Designing a minibinder for a Flavobacteriaceae phosphohistidine phosphatase

Target phosphohistidine phosphatase: MKNLILVRHAKSSWEYDVRDFDRPLKSRGKNDAITVAERFKTSGLLPDLIMTSGANRAKTTAELFNKTLKIPNDRFVVTNELYDFSGGAVMHAITSCDNAVTTLMVFGHNHALTYLANSLGDRGIDNVPTSGLVSIAFNVDNWQDINTNTGKTMLTLFPKDIRTP

Starting binder: SKPSVRFLYRHLRKHENGVKKYKREHGKEFRKEIEKMERFTKKLYKLLEKIRKEKDEKKLKKLYQEYFIAFEKFEDIFVDIGAKVN

Modelled complex:
């Protein structure tokens, strides 16, 4: 059994003249990330490994989640392989994950995450919003065995649904 | 292992239809935002045509990045209107 948790970075600012890689979060985005992280903690599922895109908005979102989850630094990995908008490199990172990891949490970008949530899980998702979380369970022994339609979507946590049922 | 151009066209069209709905129901209140989203929609369709025709993987990677960054800006406007009217 493997658990994959996909998290789209929180809402970011367009106010600054910086590279896309360096765009920071908005305050509202930070609040949403904290809200989603706190709700996720109540699920009882805890990642063995956090991987995040090095882009400021994704890395900051992962750091905010980790203030709640408290995963040790040696289980928190920043990699620019996850600075991927279409899904191929994200999928490669997932399938290359150490098989000792049971639960992997990945922070990345759309539409890589919307695409992967739909291709890997069993639930149709029109869009993964900023700070959106999708958890998918796979009845496999190894990360390289995950494939299209091999997962069961176990949880979605989207900020709008958390505030307004 | 990436979204097909066909998927991207359908996804963009769905959002374009949402913009048309906002225009019909809230067009006076959000005129500037709607005009901006309409300009982004045209830009996004042009980028998809470039993606469909491009064969060089390095250039294609850059085009996907350009498309999705522009789409994120469009999406932020769309969601912000939705939060105010729902």

All structures and binding outcomes here are computed predictions, with no measured affinities behind them.

Problem: The starting binder is the running best, and its Ser4, in the first helix, has no steady contact with the target. What happens with tyrosine in place of Ser4?

Solution: The mutation is predicted to be neutral and is not kept. Tyrosine hydrogen-bonds to the backbone of target Phe85 and lies against target Ser86 and Tyr115. Binder Ser1, Lys2 and Pro3 lose contacts, however, so gains and losses may cancel.

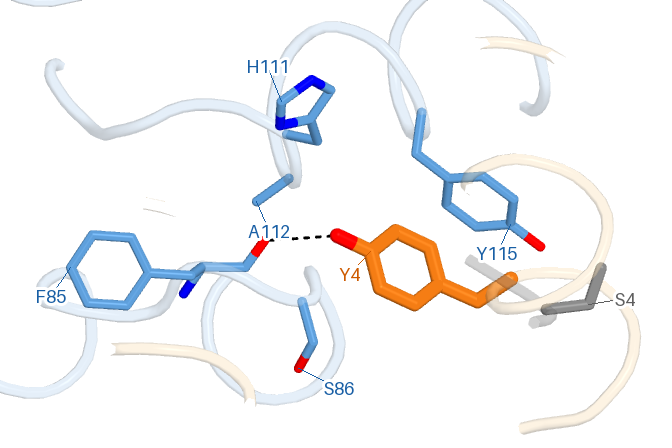
Tyrosine replaces binder Ser4 near target Phe85, Ser86 and Tyr115, with the old side chain gray, the new one orange and the target's residues blue. Each close-up shows one of several predicted models, with close polar atoms joined by dashes; the text goes by what most predictions agree on, which may be fewer bonds.

Problem: In the binder's second helix, Glu72 forms a salt bridge with target Arg23, hydrogen-bonds to Ser12 and rests on Trp14. Binder Glu75 pairs with target Arg8 and hydrogen-bonds to Asn127. What follows from methionine in place of Glu72 and lysine in place of Glu75?

Solution: Predicted affinity falls sharply, and the binder cannot be placed reliably. Removing acids that face arginines is a plausible cause, though this step cannot apportion the loss.

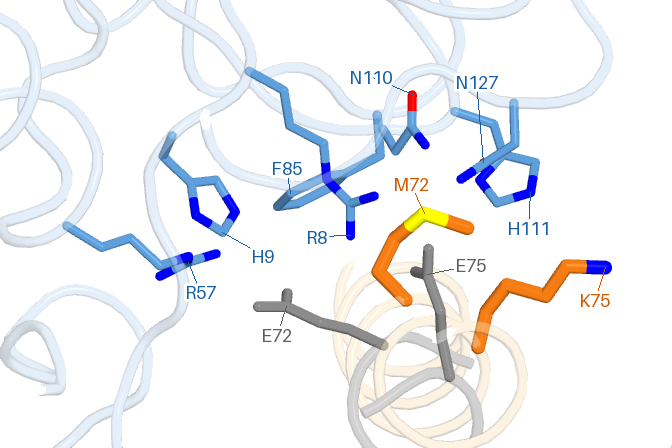
Methionine at binder position 72 and lysine at 75, with target Arg8, His9 and Asn127.

Problem: Binder Phe68, in the second helix, sits against target Phe85, Ser86 and His111. How does leucine in place of Phe68 fare?

Solution: The predicted effect is negligible, and the running best stands. Leucine still meets target Phe85 and exchanges the other partners for Asn110, suggesting that the aromatic ring is dispensable.

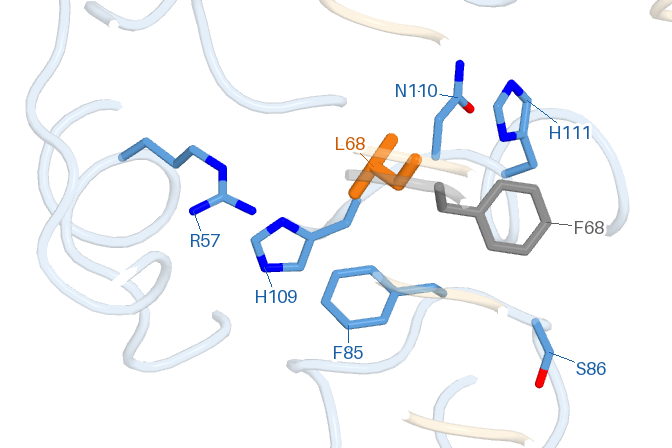
Leucine replaces binder Phe68 among target Phe85, Ser86, Asn110 and His111.

Problem: Valine is smaller still. What does valine in place of Phe68 do at that same patch?

Solution: Predicted affinity again holds level. Like leucine, valine touches target Phe85 and Asn110, so hydrophobic bulk seems to matter little here.

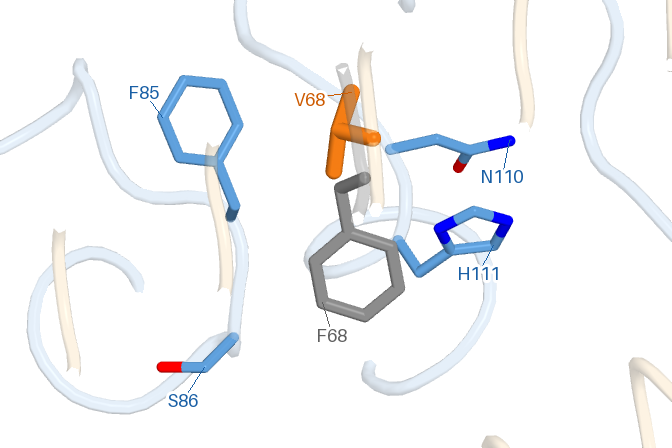
Valine replaces binder Phe68 beside target Phe85 and Asn110.

Problem: Binder Ile69, in the second helix, contacts target Trp14, Asp20 and Phe85, while Glu75 engages target Arg8 and Asn127. What comes of arginine in place of Ile69 with methionine in place of Glu75?

Solution: The pair underperforms badly in silico and yields no trustworthy pose. A charged side chain may suit the aromatic patch poorly, and methionine cannot form a salt bridge. Either or both could be responsible.

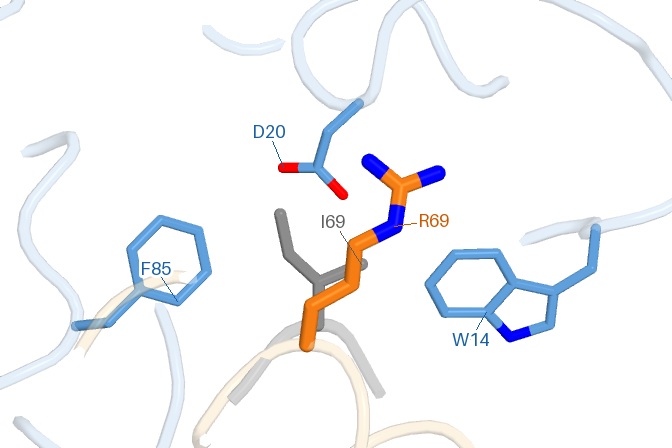
Arginine replaces binder Ile69 near target Trp14, Asp20 and Phe85.

Problem: Binder Glu72 reaches target Ser12, Trp14 and Arg23. What is the effect of lysine in place of Glu72 alone?

Solution: It is predicted to be strongly deleterious, and the binder's placement becomes uncertain. This time the loss belongs to one position. The likely reason is that a positive charge replaces a negative one in an arginine-rich site.

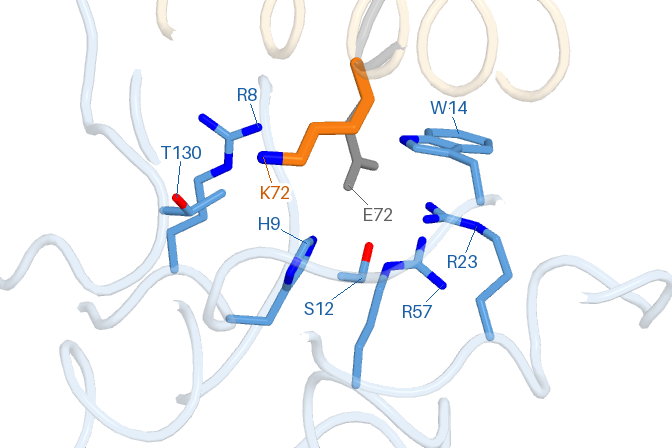
Lysine at binder position 72, overlaid on the earlier pose, with target Arg8, Ser12, Trp14, Arg23 and Arg57.

Problem: Binder Phe71, in the second helix, only grazes target His111, whereas Glu75 pairs with target Arg8. How does the binder respond to tyrosine in place of Phe71 and lysine in place of Glu75?

Solution: Predicted affinity falls steeply. Neither new side chain holds a steady contact, and the binder's first helix loses some packing. Reversing the charge opposite target Arg8 is the likelier cause, although this step alone cannot show it.

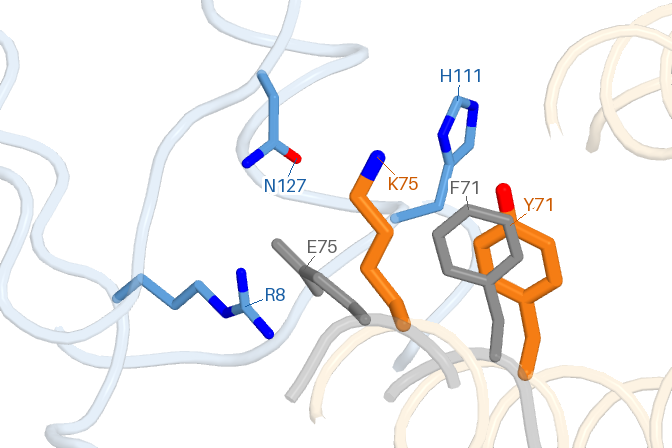
Tyrosine at binder position 71 and lysine at 75, with target Arg8, His111 and Asn127.

Problem: Binder Ile69 lies against target Trp14, Asp20 and Phe85, and Glu72 meets target Ser12, Trp14 and Arg23. What about methionine in place of Ile69 and aspartate in place of Glu72?

Solution: The predicted effect is strongly negative. Methionine retains only target Asp20. Aspartate pairs with target Arg8 and Arg23 and still touches Trp14, but misses Ser12. Keeping the charge is not enough in this combination, perhaps because of lost aromatic packing, the shorter acid, or both.

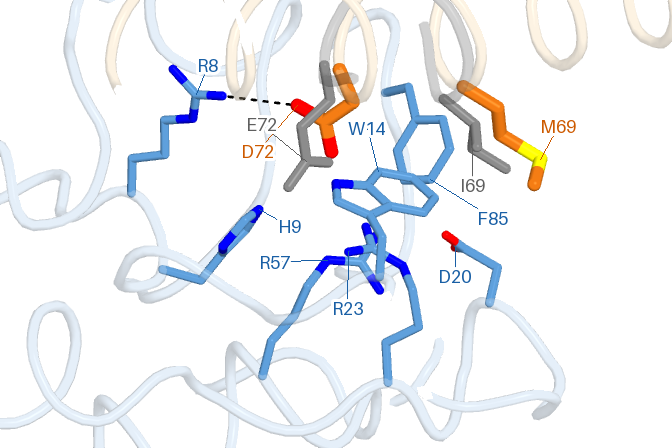
Methionine at binder position 69 and aspartate at 72, with target Arg8, Trp14, Asp20, Arg23 and Phe85.

Problem: In the binder's first helix, Pro3 touches target Ser86 and Tyr115, and His11 rests on target His111. What results from alanine in place of Pro3 and asparagine in place of His11?

Solution: Together they are predicted to be neutral, and neither is kept. The new residues make no steady contacts, and binder Ser1 and Lys2 also let go. These interactions apparently contribute little to the starting design.

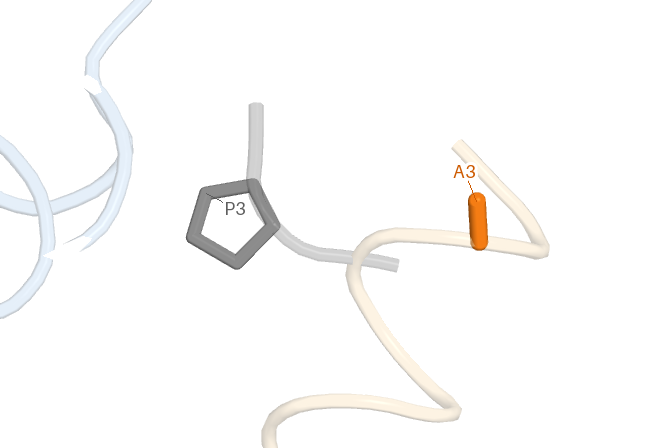
Alanine replaces binder Pro3, with the old binder overlaid on the new pose and no target residue close enough to draw.

Problem: Binder Asp76, in the second helix, forms a salt bridge with target Lys11 and a hydrogen bond with Trp14. How does valine in place of Asp76 perform?

Solution: It underperforms by a wide margin in silico. Valine scarcely reaches either partner, and its hydrocarbon side chain can supply neither polar interaction, which probably explains the loss.

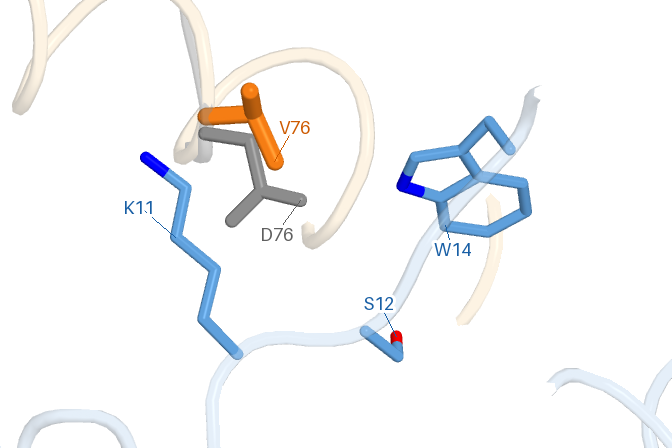
Valine replaces binder Asp76 near target Lys11, Ser12 and Trp14.

Problem: Binder Ile69 spans target Trp14, Asp20 and Phe85, and Phe71 brushes target His111. What happens with phenylalanine in place of Ile69 and tyrosine in place of Phe71?

Solution: Predicted affinity falls. Tyrosine settles against target His111, but phenylalanine keeps only Trp14, and binder Gln65 loses target Phe85. The larger ring at 69 may fit poorly, though the mutations are not separated here.

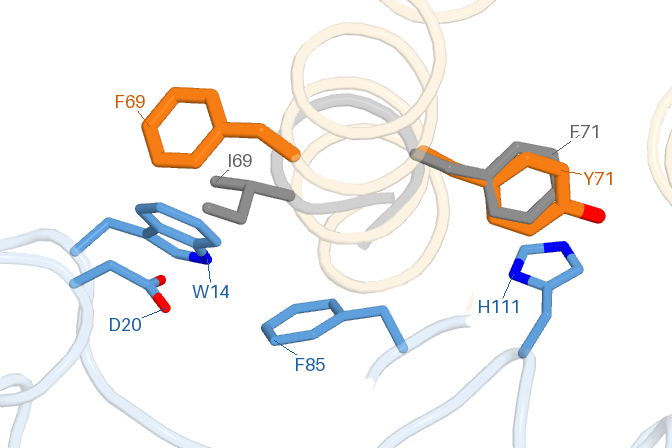
Phenylalanine at binder position 69 and tyrosine at 71, with target Trp14, Asp20, Phe85 and His111.

Problem: Further along the binder's second helix, Asp80 forms salt bridges with target Lys11 and Arg28. What does histidine in place of Asp80 do?

Solution: The mutation is predicted to be deleterious. Histidine finds no steady partner, and the lost charge pairing seems to outweigh a new hydrogen bond from binder His11 to the backbone of target Asp126.

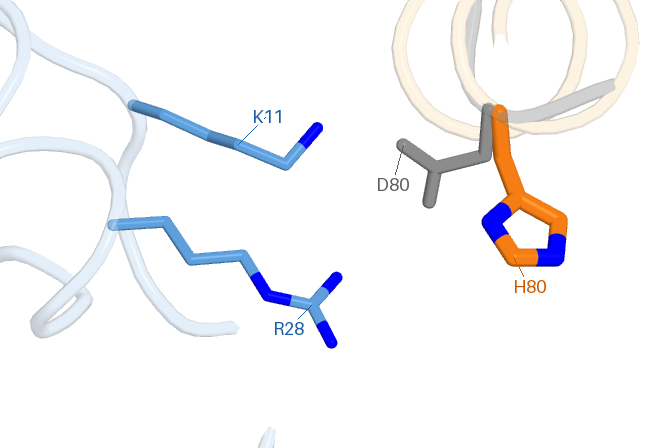
Histidine replaces binder Asp80 near target Lys11 and Arg28.

Problem: Binder Gln65, in the second helix, leans on target Phe85, and Glu75 bonds with target Arg8 and Asn127. What follows from isoleucine in place of Gln65 and asparagine in place of Glu75?

Solution: A large fall in predicted affinity follows. Isoleucine has no steady contact, and the short, uncharged asparagine hardly reaches the glutamate's former partners. Every variant lacking Glu75 has fared very poorly, although each carries a second mutation.

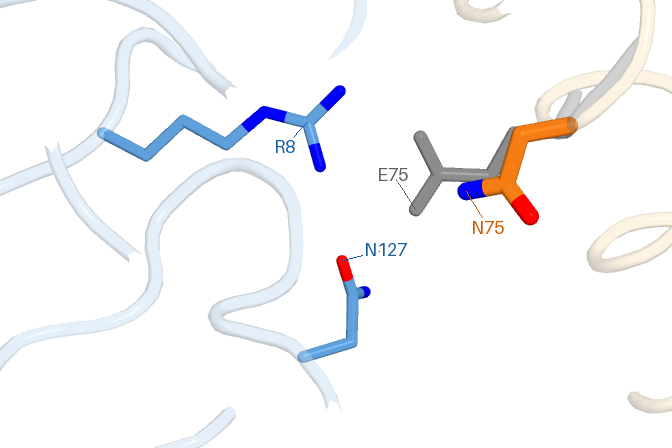
Asparagine replaces binder Glu75 near target Arg8 and Asn127.

Problem: Binder Phe71 makes only glancing contact with target His111. What does tyrosine in place of Phe71 do by itself?

Solution: Predicted affinity is essentially unchanged, and tyrosine makes no steady contact. The running best stands, but the step is informative: the earlier losses involving this tyrosine probably come from its companions, lysine at 75 and phenylalanine at 69.

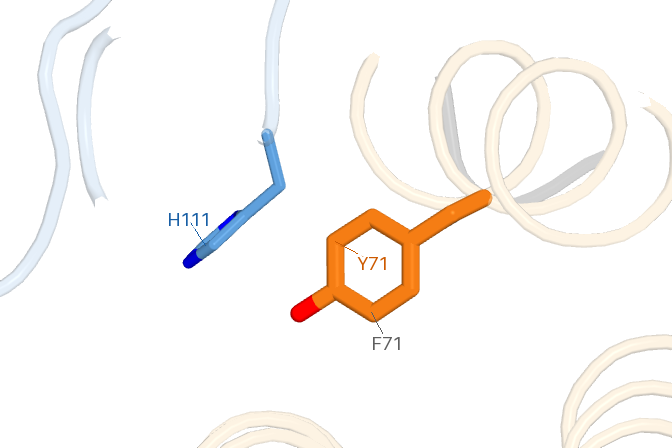
Tyrosine replaces binder Phe71 beside target His111.

Problem: Binder Asp80 pairs with target Lys11 and Arg28. How does asparagine in place of Asp80, similar in shape but uncharged, compare?

Solution: The predicted effect is negative. Asparagine hydrogen-bonds to target Lys11, but the salt bridges are gone. Taken with the histidine result, this suggests that the charge itself matters.

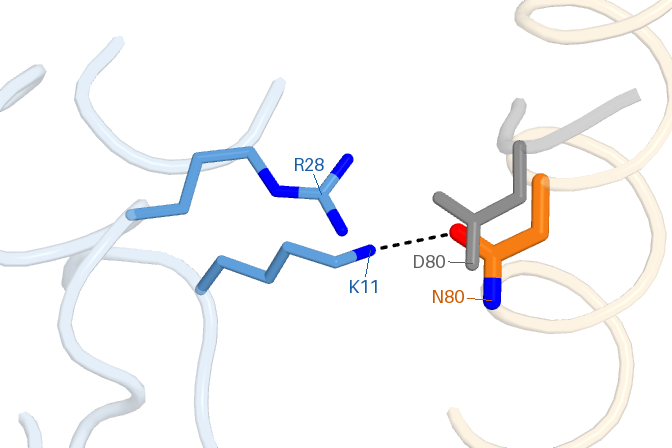
Asparagine replaces binder Asp80 near target Lys11 and Arg28.

Problem: Binder Phe68 rests against target Phe85, Ser86 and His111. What happens with glutamate in place of Phe68?

Solution: Predicted affinity rises, and this design becomes the running best. Glutamate touches target Phe85 and Asn110, as leucine and valine do, but adds a salt bridge to Arg8 and a hydrogen bond to His111. The first helix's contacts shift much as they do with leucine, so the polar interactions are the likely source of the gain.

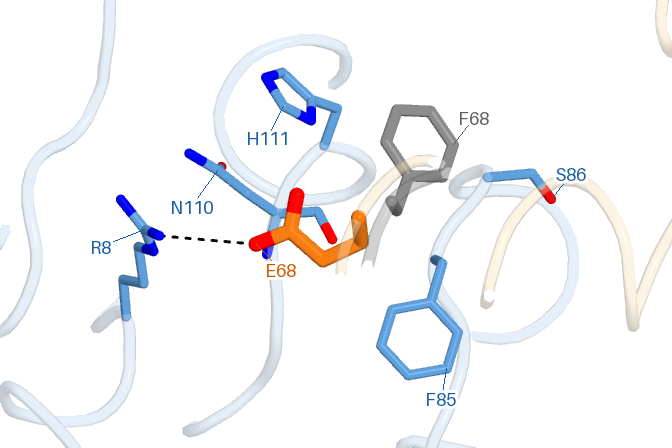
Glutamate replaces binder Phe68 among target Arg8, Phe85, Asn110 and His111.

Problem: With Glu68 carried forward, binder Ser4 now touches target Tyr115, while His15, also in the first helix, skims target Asp126 and Asn127. What comes of tyrosine in place of Ser4 and phenylalanine in place of His15?

Solution: The pair outperforms the running best in silico, and both mutations are kept. Tyrosine hydrogen-bonds to the backbone of target Phe85 and nestles against Ser86, His111 and Tyr115, while phenylalanine rests on target Asn127. The larger side chains may seat the first helix more snugly. Neither can take sole credit, since the tyrosine is predicted to be neutral in the starting binder and the phenylalanine is never tried alone.

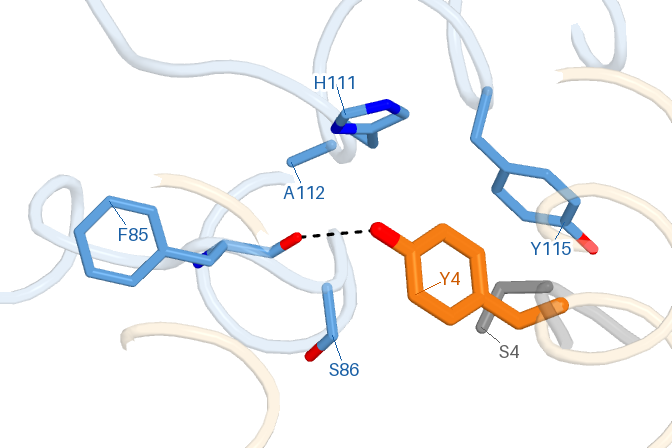
Tyrosine replaces binder Ser4 among target Phe85, Ser86, His111 and Tyr115.

The best design overall carries Tyr4, Phe15 and Glu68, has a confidently modelled interface, and far outperforms the starting binder in silico. Its sequence is: SKPYVRFLYRHLRKFENGVKKYKREHGKEFRKEIEKMERFTKKLYKLLEKIRKEKDEKKLKKLYQEYEIAFEKFEDIFVDIGAKVN

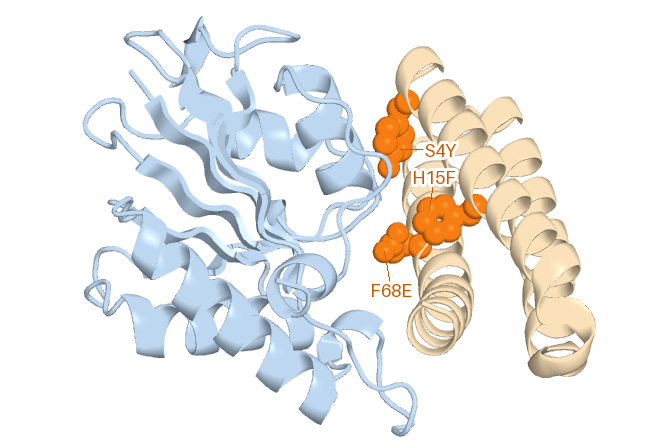
The final complex, with the target pale blue, the binder pale orange and the side chains that differ from the start as orange spheres.

The predictions favor, above all, a row of acids along the binder's second helix. Glu68 and Glu75 pair with target Arg8, Glu72 with target Arg8 and Arg23, and Asp76 with target Lys11. An acid is also preferred at binder position 80, although Asp80 is not among the final model's contacts. Beside this row, the predictions favor keeping Ile69 against target Trp14 and Asp20, though its replacements are tested only alongside other mutations.

On the binder's first helix, they favor aromatic side chains at 4 and 15 together, with Tyr4 near target Phe85 and Tyr115, and Phe15 on target Asn127. Binder positions 3, 11 and 71 appear tolerant in the starting design. The changes to avoid, on these predictions, are reversing or removing the negative charges, and assuming that a position beside an aromatic ring needs a hydrophobic residue when a target arginine is also within reach.